# Fitting a nanobody to the loops of a TIGR02647 family protein

How does a binder grip a surface made mostly of loops, where greasy side chains lie among charges, amides and exposed backbone? It has to cover the nonpolar patches while finding partners for any polar groups it buries. That is the problem posed by this site on a TIGR02647 family protein from Methylophaga sp. All structures and outcomes here are computed predictions, not experimental measurements.

The target: MQQQKIDQIEVLLQFDPSNTLQGIKIHHSTARDGLVEAAQQLFNNGLITQPDGGYLTDLGHETAEHLHTAIQLMSPAN

The starting nanobody: QVQLVESGGGLVQAGGSLRLSCTASGRTDDLFLTAWFRQAPGKEREFLATVDLDDGSTYYMDSVKGRFTISRDKGKNTVYLQMDSLKPEDTAVYYCTALRDDDTGPDYWGQGTQVTVSS

A model of the two together, with the target as the first chain:
């Protein structure tokens, strides 16, 4: 898996699946450069509302739910 | 820390227009973005549109794109939602929200303003 895709997944997992009304911000001053670029890529692909965070779009929401489910299923004895 | 007050709701005929206002007070100097949500009777709150308070960039959900326009008045700490070509399914309580630049804590929410679109 390419590092750019891993970074995009990391950004999407920052959104809380139990609170769909909450936004986030990726801070250029504290986030590593890979996450800053990943947020912009997610915005360009229509998964989040702002280049540096904001809210999940409908597509972003669906994607994040699939990622959370996949991670849960890979967890031992959950 | 931040209070949001919506205004401009009311009763309007289908095809009509309304302009909602969201005025922020308190510690508003580091707000990141303002957004509009709505909640129709018996439905969950849904995100509609957002505006970045630094660069003015906007995003709209497909359900309102082309009909609703979000804008801001930076000098008055006010964000507007211009709603055109209103339909009965736009009937809802409309909420504005704000997210601060310096954290991912809970969004601030207004009390809501009722919009009713009659056929």
């Amino acid at each position: 898996m390419q590092q750019q895709k891993i970074d995009q997944i990391e950004v999407l997992l920052q959104f809380d699946p139990s609170n769909t009304l909450q936004g986030i911000k990726i801070h250029h001053s504290t986030a590593r450069d890979g996450l800053v670029e990943a947020a912009q890529q997610l915005f360009n692909n229509g998964l989040i509302t702002q280049p540096d965070g904001g809210y999940l779009t409908d597509l972003g929401h669906e994607t994040a739910e699939h990622l959370h489910t996949a991670i849960q299923l890979m967890s031992p004895a959950n | 820390q931040v209070q949001l007050v919506e205004s401009g709701g009311g009763l309007v005929q289908a095809g009509g227009s309304l302009r909602l206002s969201c005025t922020a007070s308190g510690r508003t100097d580091d707000l990141f973005l303002t957004a509009w949500f709505r909640q129709a009777p018996g439905k969950e709150r849904e995100f509609l549109a957002t505006v970045d308070l630094d660069d003015g960039s906007t995003y709209y959900m497909d359900s309102v794109k082309g009909r609703f326009t979000i804008s801001r008045d930076k000098g008055k700490n006010t964000v507007y939602l211009q709603m055109d070509s209103l339909k009965p399914e736009d009937t809802a309580v409309y909420y504005c929200t704000a997210l601060r630049d310096d954290d991912t804590g809970p969004d601030y929410w207004g009390q809501g303003t009722q919009v009713t679109v009659s056929s």

Numbering runs sequentially along each chain and follows no antibody scheme. The nanobody meets the target with its three variable loops, CDR1 to CDR3, and part of its framework. Edited residues always belong to the binder.

## Round 1: proline in place of Gly105

If we introduce proline at this CDR3 position, we see steady predicted binding. Glycine only grazes the target's Gln22, and so does proline. The more rigid residue adds no grip, and the binder's Asp107 loses its hydrogen bond to the target's Tyr55. We keep the starting design.

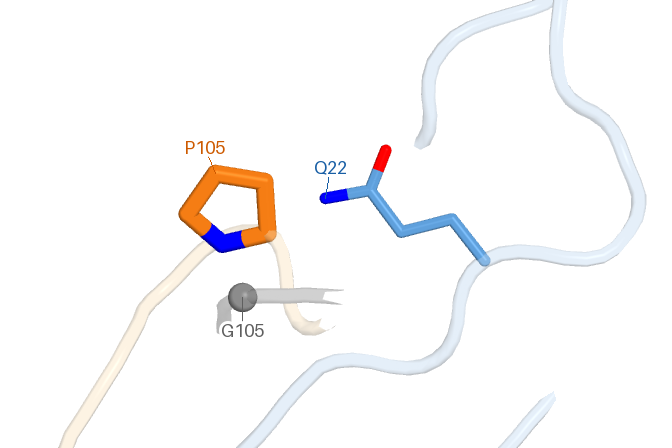
Position 105 beside the target's Gln22, with the old glycine in gray, the new proline in orange and the target in blue. Here and below, any dashes link polar atoms that lie close in one sampled model; the text counts only contacts that most of the models share.

## Round 2: phenylalanine in place of Tyr59, alanine in place of Gly105

This variant is scored against the best design so far, and its predicted binding is judged equivalent. In CDR2, phenylalanine rests against the target's Thr49 and Thr57 just as tyrosine does, suggesting that the hydroxyl is dispensable here. Ala105 makes no lasting contact. Neither edit is kept.

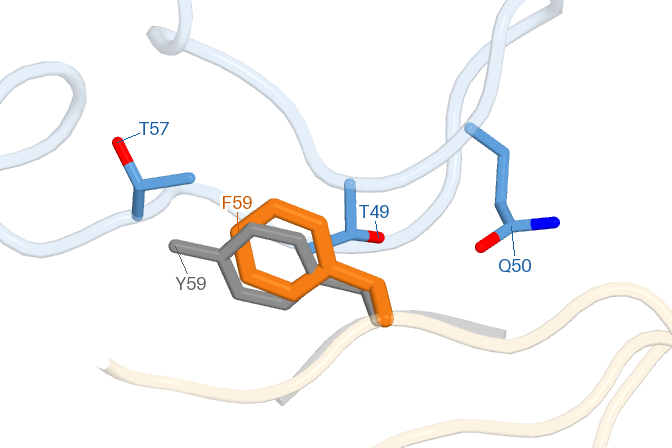
Phenylalanine in place of Tyr59, with the target's Thr49, Gln50 and Thr57.

## Round 3: glutamine in place of Leu33

The Gln33 variant is predicted to bind more weakly than the best design so far. Leucine, in CDR1, lies against the target's Gln50 and Tyr55. With glutamine, the complex cannot be placed reliably, so there are no new contacts to read. A polar amide may be a poor substitute for hydrocarbon beside the tyrosine ring. Leucine stays.

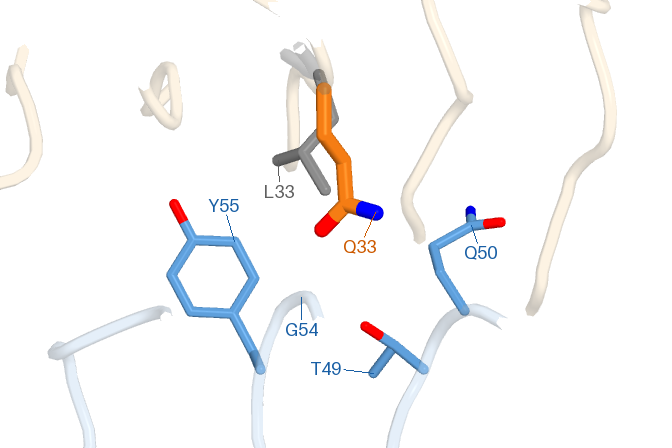
Glutamine in place of Leu33, with the target's Thr49, Gln50, Gly54 and Tyr55.

## Round 4: threonine in place of Gly105

With threonine here, we can expect steady binding. Glycine's glancing touch on the target's Gln22 disappears and nothing persistent replaces it. This position seems tolerant because it lies at the fringe of the interface. We keep glycine.

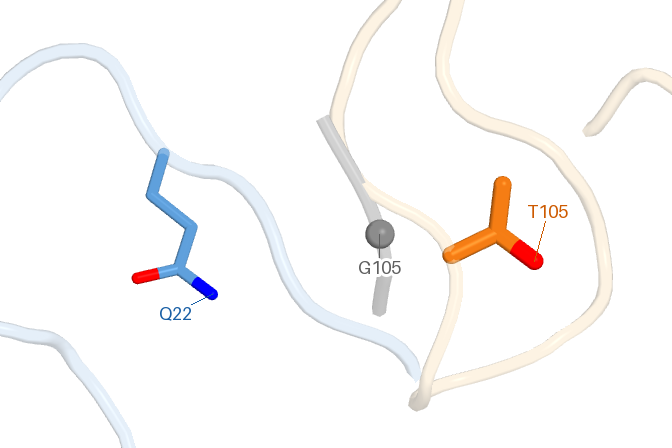
Threonine in place of Gly105, near the target's Gln22.

## Round 5: proline in place of Leu33

Set against the best design so far, the Pro33 variant is predicted to bind worse. No trustworthy pose emerges. Proline lacks leucine's reach toward the target's Gln50 and Tyr55, and it removes a backbone hydrogen-bond donor, so both packing and local shape may suffer. The edit is dropped.

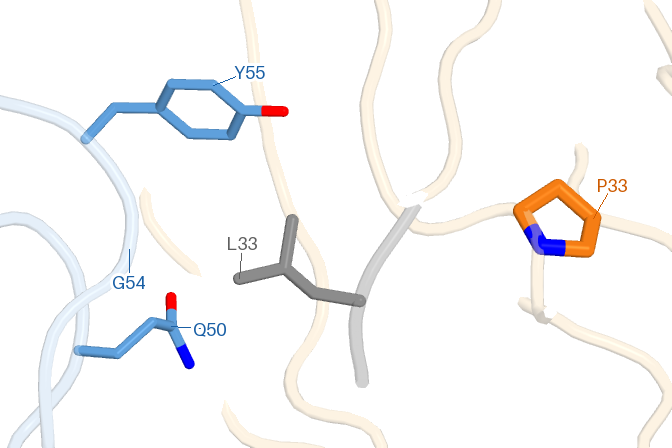
Proline in place of Leu33, laid onto the earlier design's pose beside the target's Gln50, Gly54 and Tyr55.

## Round 6: tryptophan in place of Thr97, asparagine in place of Asp103

This CDR3 variant is expected to show weaker binding. Beforehand, Thr97 hydrogen-bonds to the target's Tyr55 and Asp103 just brushes its His27; afterward, the pose is uncertain. Crowding by the bulky tryptophan is plausible, but the two effects cannot be separated. Both edits are discarded.

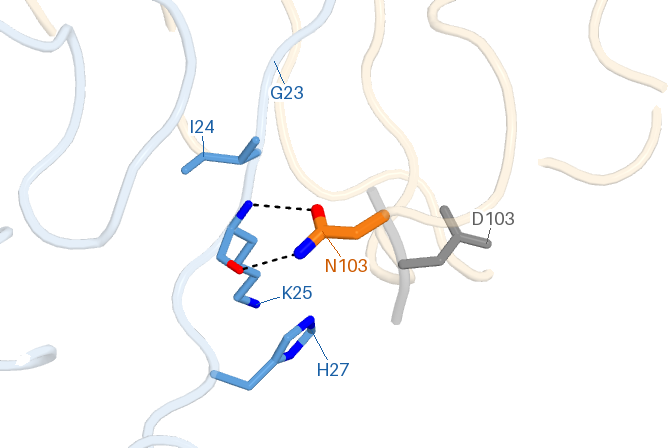
Asparagine in place of Asp103, with the target's Gly23, Ile24, Lys25 and His27.

## Round 7: asparagine in place of Phe32, histidine in place of Asp107

If we introduce both, predicted binding holds steady. In CDR1, Phe32's packing against the target's Lys25, Gln50 and Asp52 gives way to a hydrogen bond with Lys25. In CDR3, His107 trades aspartate's hydrogen bond to the target's Tyr55 for one to the Gly23 backbone, and leans on Gln22 and Tyr55.

The target's Lys25 also switches salt-bridge partners, from the binder's Asp101 to the binder's Asp52. Gains and losses appear to cancel, and the starting design stands.

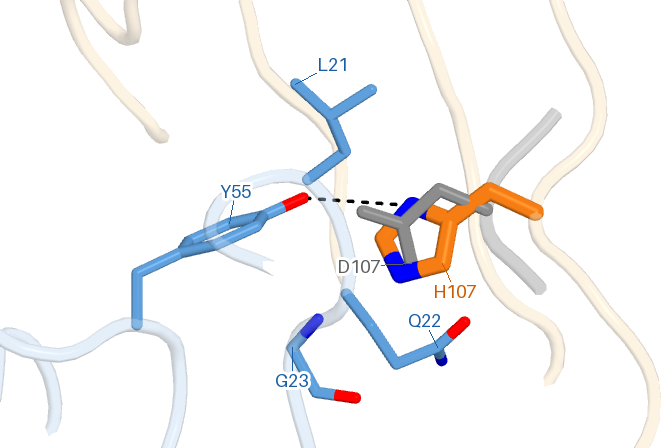
Histidine in place of Asp107, with the target's Leu21, Gln22, Gly23 and Tyr55.

## Round 8: valine in place of Leu33

The Val33 variant is judged equivalent in predicted binding. The shorter side chain still meets the target's Gln50 but no longer reaches Tyr55, while small contacts shift elsewhere. Alongside the glutamine and proline results, this suggests that the position suits a branched hydrocarbon, with some latitude in length. We retain leucine.

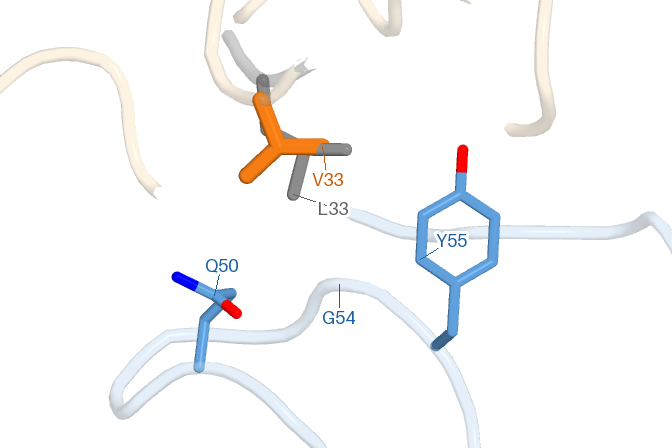
Valine in place of Leu33, with the target's Gln50, Gly54 and Tyr55.

## Round 9: tryptophan in place of Phe32

The Trp32 variant is predicted to bind more strongly than the best design so far. Its larger ring keeps phenylalanine's contacts with the target's Lys25, Gln50 and Asp52 and extends to Gly53, where the absence of a side chain lets a flat ring approach the backbone.

Nearby, the binder's Asp52 is no longer close to the like-charged Asp52 of the target and hydrogen-bonds to its Gln50 instead. The binder's Thr50 also settles against the target's Thr49 and Tyr55. Broader packing and less repulsion probably both help. We carry Trp32 forward.

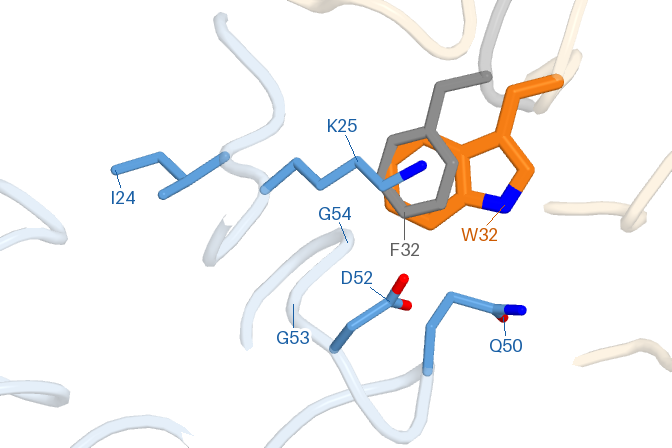
Tryptophan in place of Phe32, with the target's Ile24, Lys25, Gln50, Asp52, Gly53 and Gly54.

## Round 10: leucine in place of Ser57, glutamine in place of Asp107

If we introduce this pair, the prediction is tighter binding. Ser57, in CDR2, hardly reaches the target's Gln50, whereas leucine packs against both Gln50 and the hydrophobic Phe43.

In the Trp32 design, Asp107 touches the target's Gln22 and hydrogen-bonds to the Gly23 backbone. Glutamine keeps those contacts and adds hydrogen bonds to the target's Leu21 backbone, Gln22 and Tyr55. Its longer side chain can both donate and accept, which suits an exposed loop. Either edit or both could account for the gain, and both go forward.

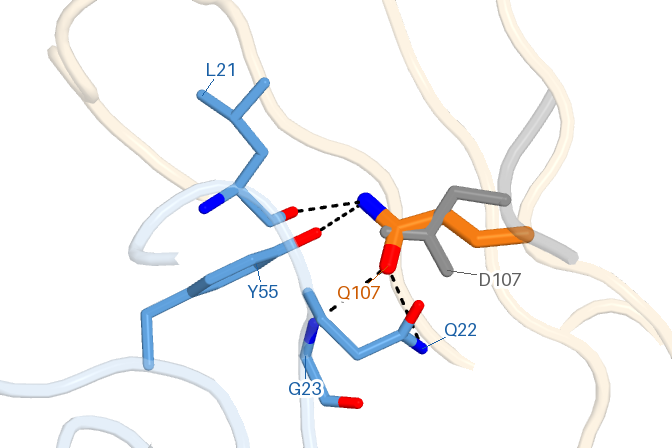
Glutamine in place of Asp107, with the target's Leu21, Gln22, Gly23 and Tyr55.

## Round 11: lysine in place of Tyr59

Compared with the new best design, the Lys59 variant is predicted to bind worse. Tyrosine now covers the target's Thr49 and Thr57 and hydrogen-bonds to the Asp58 backbone. Lysine keeps Thr49 and reaches Phe43, but gives up the rest and forms no salt bridge with Asp58. A flexible chain seems a poor replacement for the ring, so tyrosine stays.

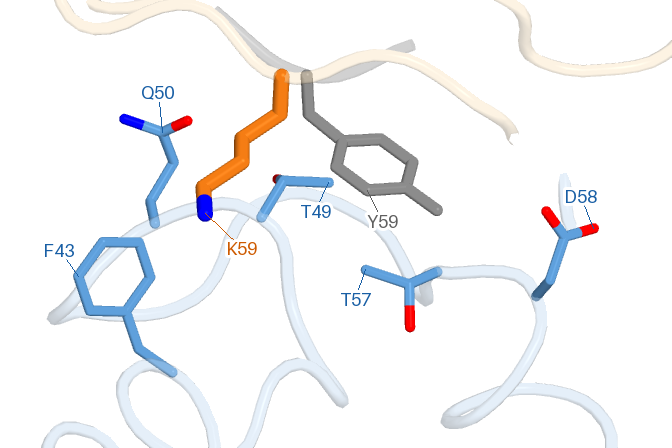
Lysine in place of Tyr59, with the target's Phe43, Thr49, Gln50, Thr57 and Asp58.

## Round 12: serine in place of Leu57, histidine in place of Gln107

This variant is predicted to show weaker binding. Returning to serine gives up the packing on the target's Phe43 and most of the contact with Gln50. Histidine sits against the target's Gln22 and Gly23, but of glutamine's hydrogen bonds it preserves only the one to the Gly23 backbone. Either loss could matter, and we keep Leu57 and Gln107.

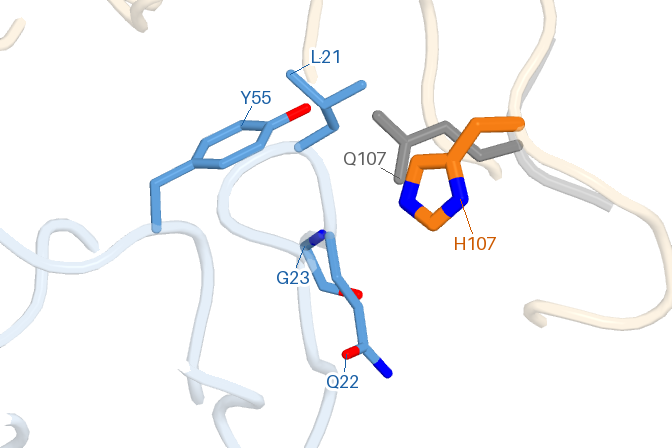
Histidine in place of Gln107, with the target's Leu21, Gln22, Gly23 and Tyr55.

## Round 13: aspartate in place of both Arg100 and Gln107

If we introduce these aspartates into CDR3, we see looser predicted binding. Position 100 has no stable target contact before or after. At 107, glutamine's network shrinks to a hydrogen bond with the target's Tyr55, as fits a carboxylate that cannot donate to backbone carbonyls. That is the visible loss, though the charge reversal at 100 could act indirectly. Neither edit is adopted.

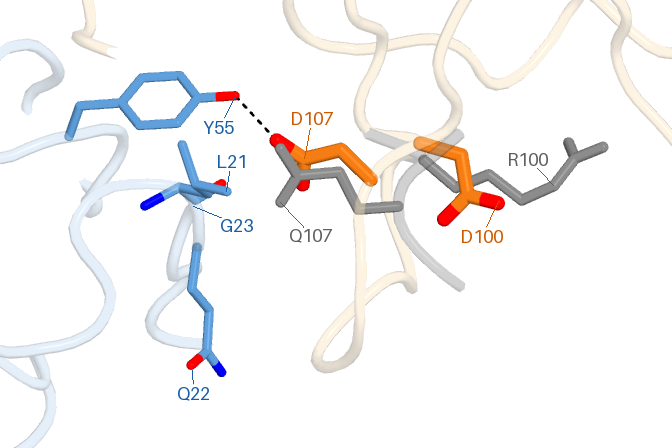
Aspartate in place of Gln107 and Arg100, with the target's Leu21, Gln22, Gly23 and Tyr55.

## Round 14: leucine in place of Tyr59

Scored against the best design so far, the Leu59 variant is predicted to bind far worse. Leucine touches the target's Thr49 but loses Thr57 and the hydrogen bond to the Asp58 backbone. Since phenylalanine is tolerated in round 2, the ring's flat shape and reach seem to matter more than hydrophobicity alone. Tyrosine remains.

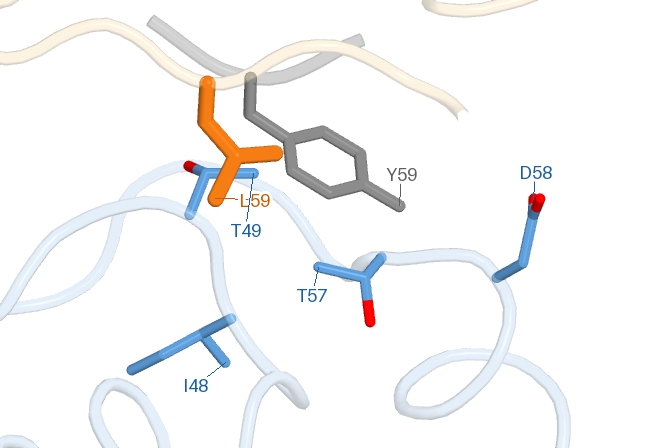
Leucine in place of Tyr59, with the target's Ile48, Thr49, Thr57 and Asp58.

## Round 15: leucine in place of Tyr59, lysine in place of Asp101

This variant is expected to bind far more weakly than the best design so far. Leu59 again holds only the target's Thr49. In CDR3, Lys101 breaks aspartate's salt bridge with the target's Lys25 and merely skims Lys25 and His27. Swapping an opposite charge for a like one looks unfavorable, but Leu59 alone already causes a large predicted drop, so lysine's share is unknown. We drop both.

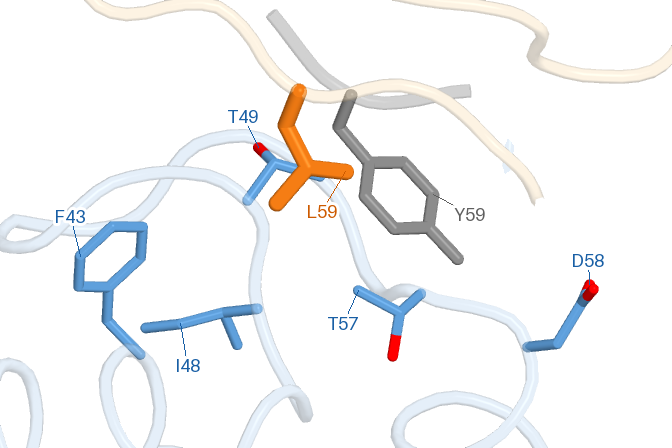
Leucine in place of Tyr59, with the target's Phe43, Ile48, Thr49, Thr57 and Asp58.

## Round 16: threonine in place of Leu57, valine in place of Tyr59

If we introduce these smaller CDR2 residues, we can expect looser binding. Thr57 lets go of the target's Phe43 and Gln50, and Val59 retains only Thr49. New contacts elsewhere, including a backbone hydrogen bond between the binder's Asp102 and the target's His27, apparently fall short of compensating. The contacts do not explain why the drop is milder than with Leu59. Neither edit is kept.

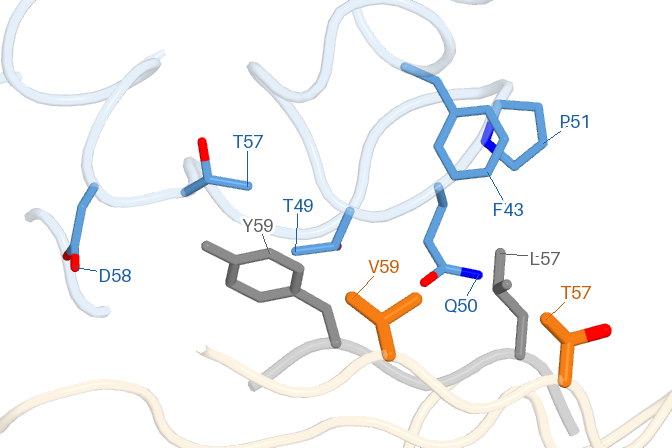
Valine in place of Tyr59 and threonine in place of Leu57, with the target's Phe43, Thr49, Gln50, Pro51, Thr57 and Asp58.

## Round 17: valine in place of Leu99

The Val99 variant is judged equivalent to the best design so far in predicted binding. Leucine, in CDR3, packs against the target's Gly23 and Tyr55, while valine only grazes them. The binder's Gln107 also loses its hydrogen bond to the target's Gln22, and Trp32 gains contact with Gly53. Close packing at 99 seems optional, but with no gain, leucine stays.

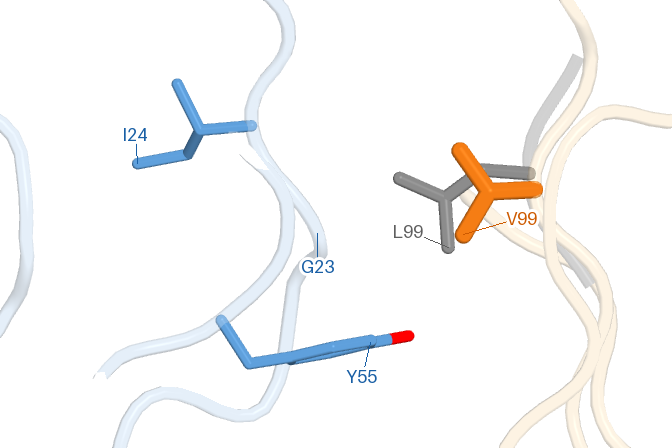
Valine in place of Leu99, with the target's Gly23, Ile24 and Tyr55.

## Round 18: arginine in place of Asp52

The Arg52 variant is predicted to show stronger binding. The binder's aspartate, in CDR2, hydrogen-bonds to the target's Gln50. Arginine instead lays its long chain against Gln50 and Pro51 and forms a salt bridge with the target's Asp52, putting a complementary charge where the starting design has a repelling one.

The binder's Trp32 now hydrogen-bonds to that same target aspartate, and Leu57 gains a backbone hydrogen bond with the target's Gln50. These gains seem to outweigh lost contacts between Trp32 and the target's Gln50, and between the binder's Asp62 and the target's Asp58. We keep arginine.

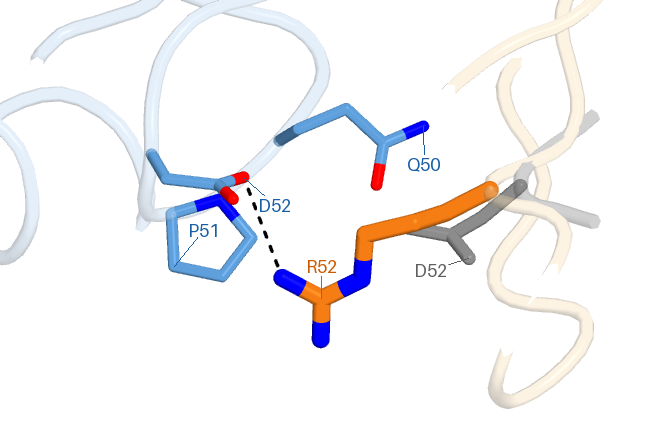
Arginine in place of the binder's Asp52, with the target's Gln50, Pro51 and Asp52.

## The resulting design

The best design overall carries Trp32, Arg52, Leu57 and Gln107. Its predicted binding is far better than that of the starting nanobody, although confidence in the modelled interface is only moderate.

Its sequence: QVQLVESGGGLVQAGGSLRLSCTASGRTDDLWLTAWFRQAPGKEREFLATVRLDDGLTYYMDSVKGRFTISRDKGKNTVYLQMDSLKPEDTAVYYCTALRDDDTGPQYWGQGTQVTVSS

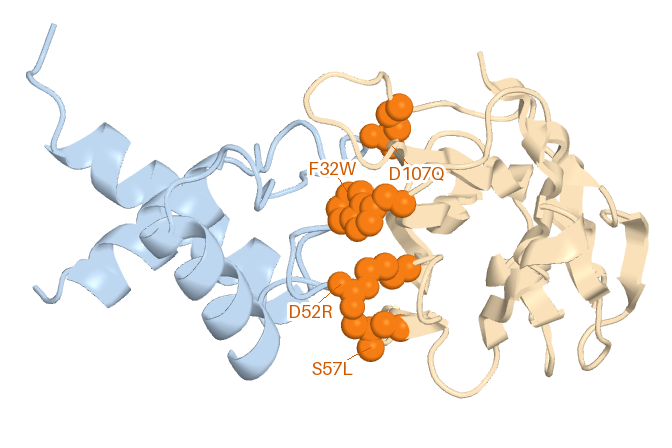
The final complex, with the target in pale blue, the binder in pale orange and the side chains that differ from the start as orange spheres.

## What this target wants from a binder

The predictions favor nonpolar cover around the target's Tyr55 and Leu21. The binder's Leu33, Ala35, Phe37 and Phe47 surround the tyrosine, while Phe37, Arg45 and Trp109 meet the leucine. Of these, only position 33 is varied here, and it prefers leucine or valine.

Around that core, the clearest preferences are for tryptophan at binder position 32, over the target's Lys25, Asp52 and Gly53; arginine at 52, facing the target's Asp52; and an aromatic ring at 59, across its Thr49 and Thr57. Leucine at 57, against the target's Phe43, and glutamine at 107, bonding to its Leu21 to Gly23 loop and Tyr55, are favored as a pair. The binder's Asp101 complements the target's Lys25, though its contribution is never isolated.

The predictions argue against glutamine or proline at 33 and against losing the ring at 59. Less certainly, because the edits come in pairs, they disfavor bulk at 97, small polar residues at 57, and aspartate or histidine in place of Gln107. Position 105 tolerates every substitution tried and offers no predicted gain.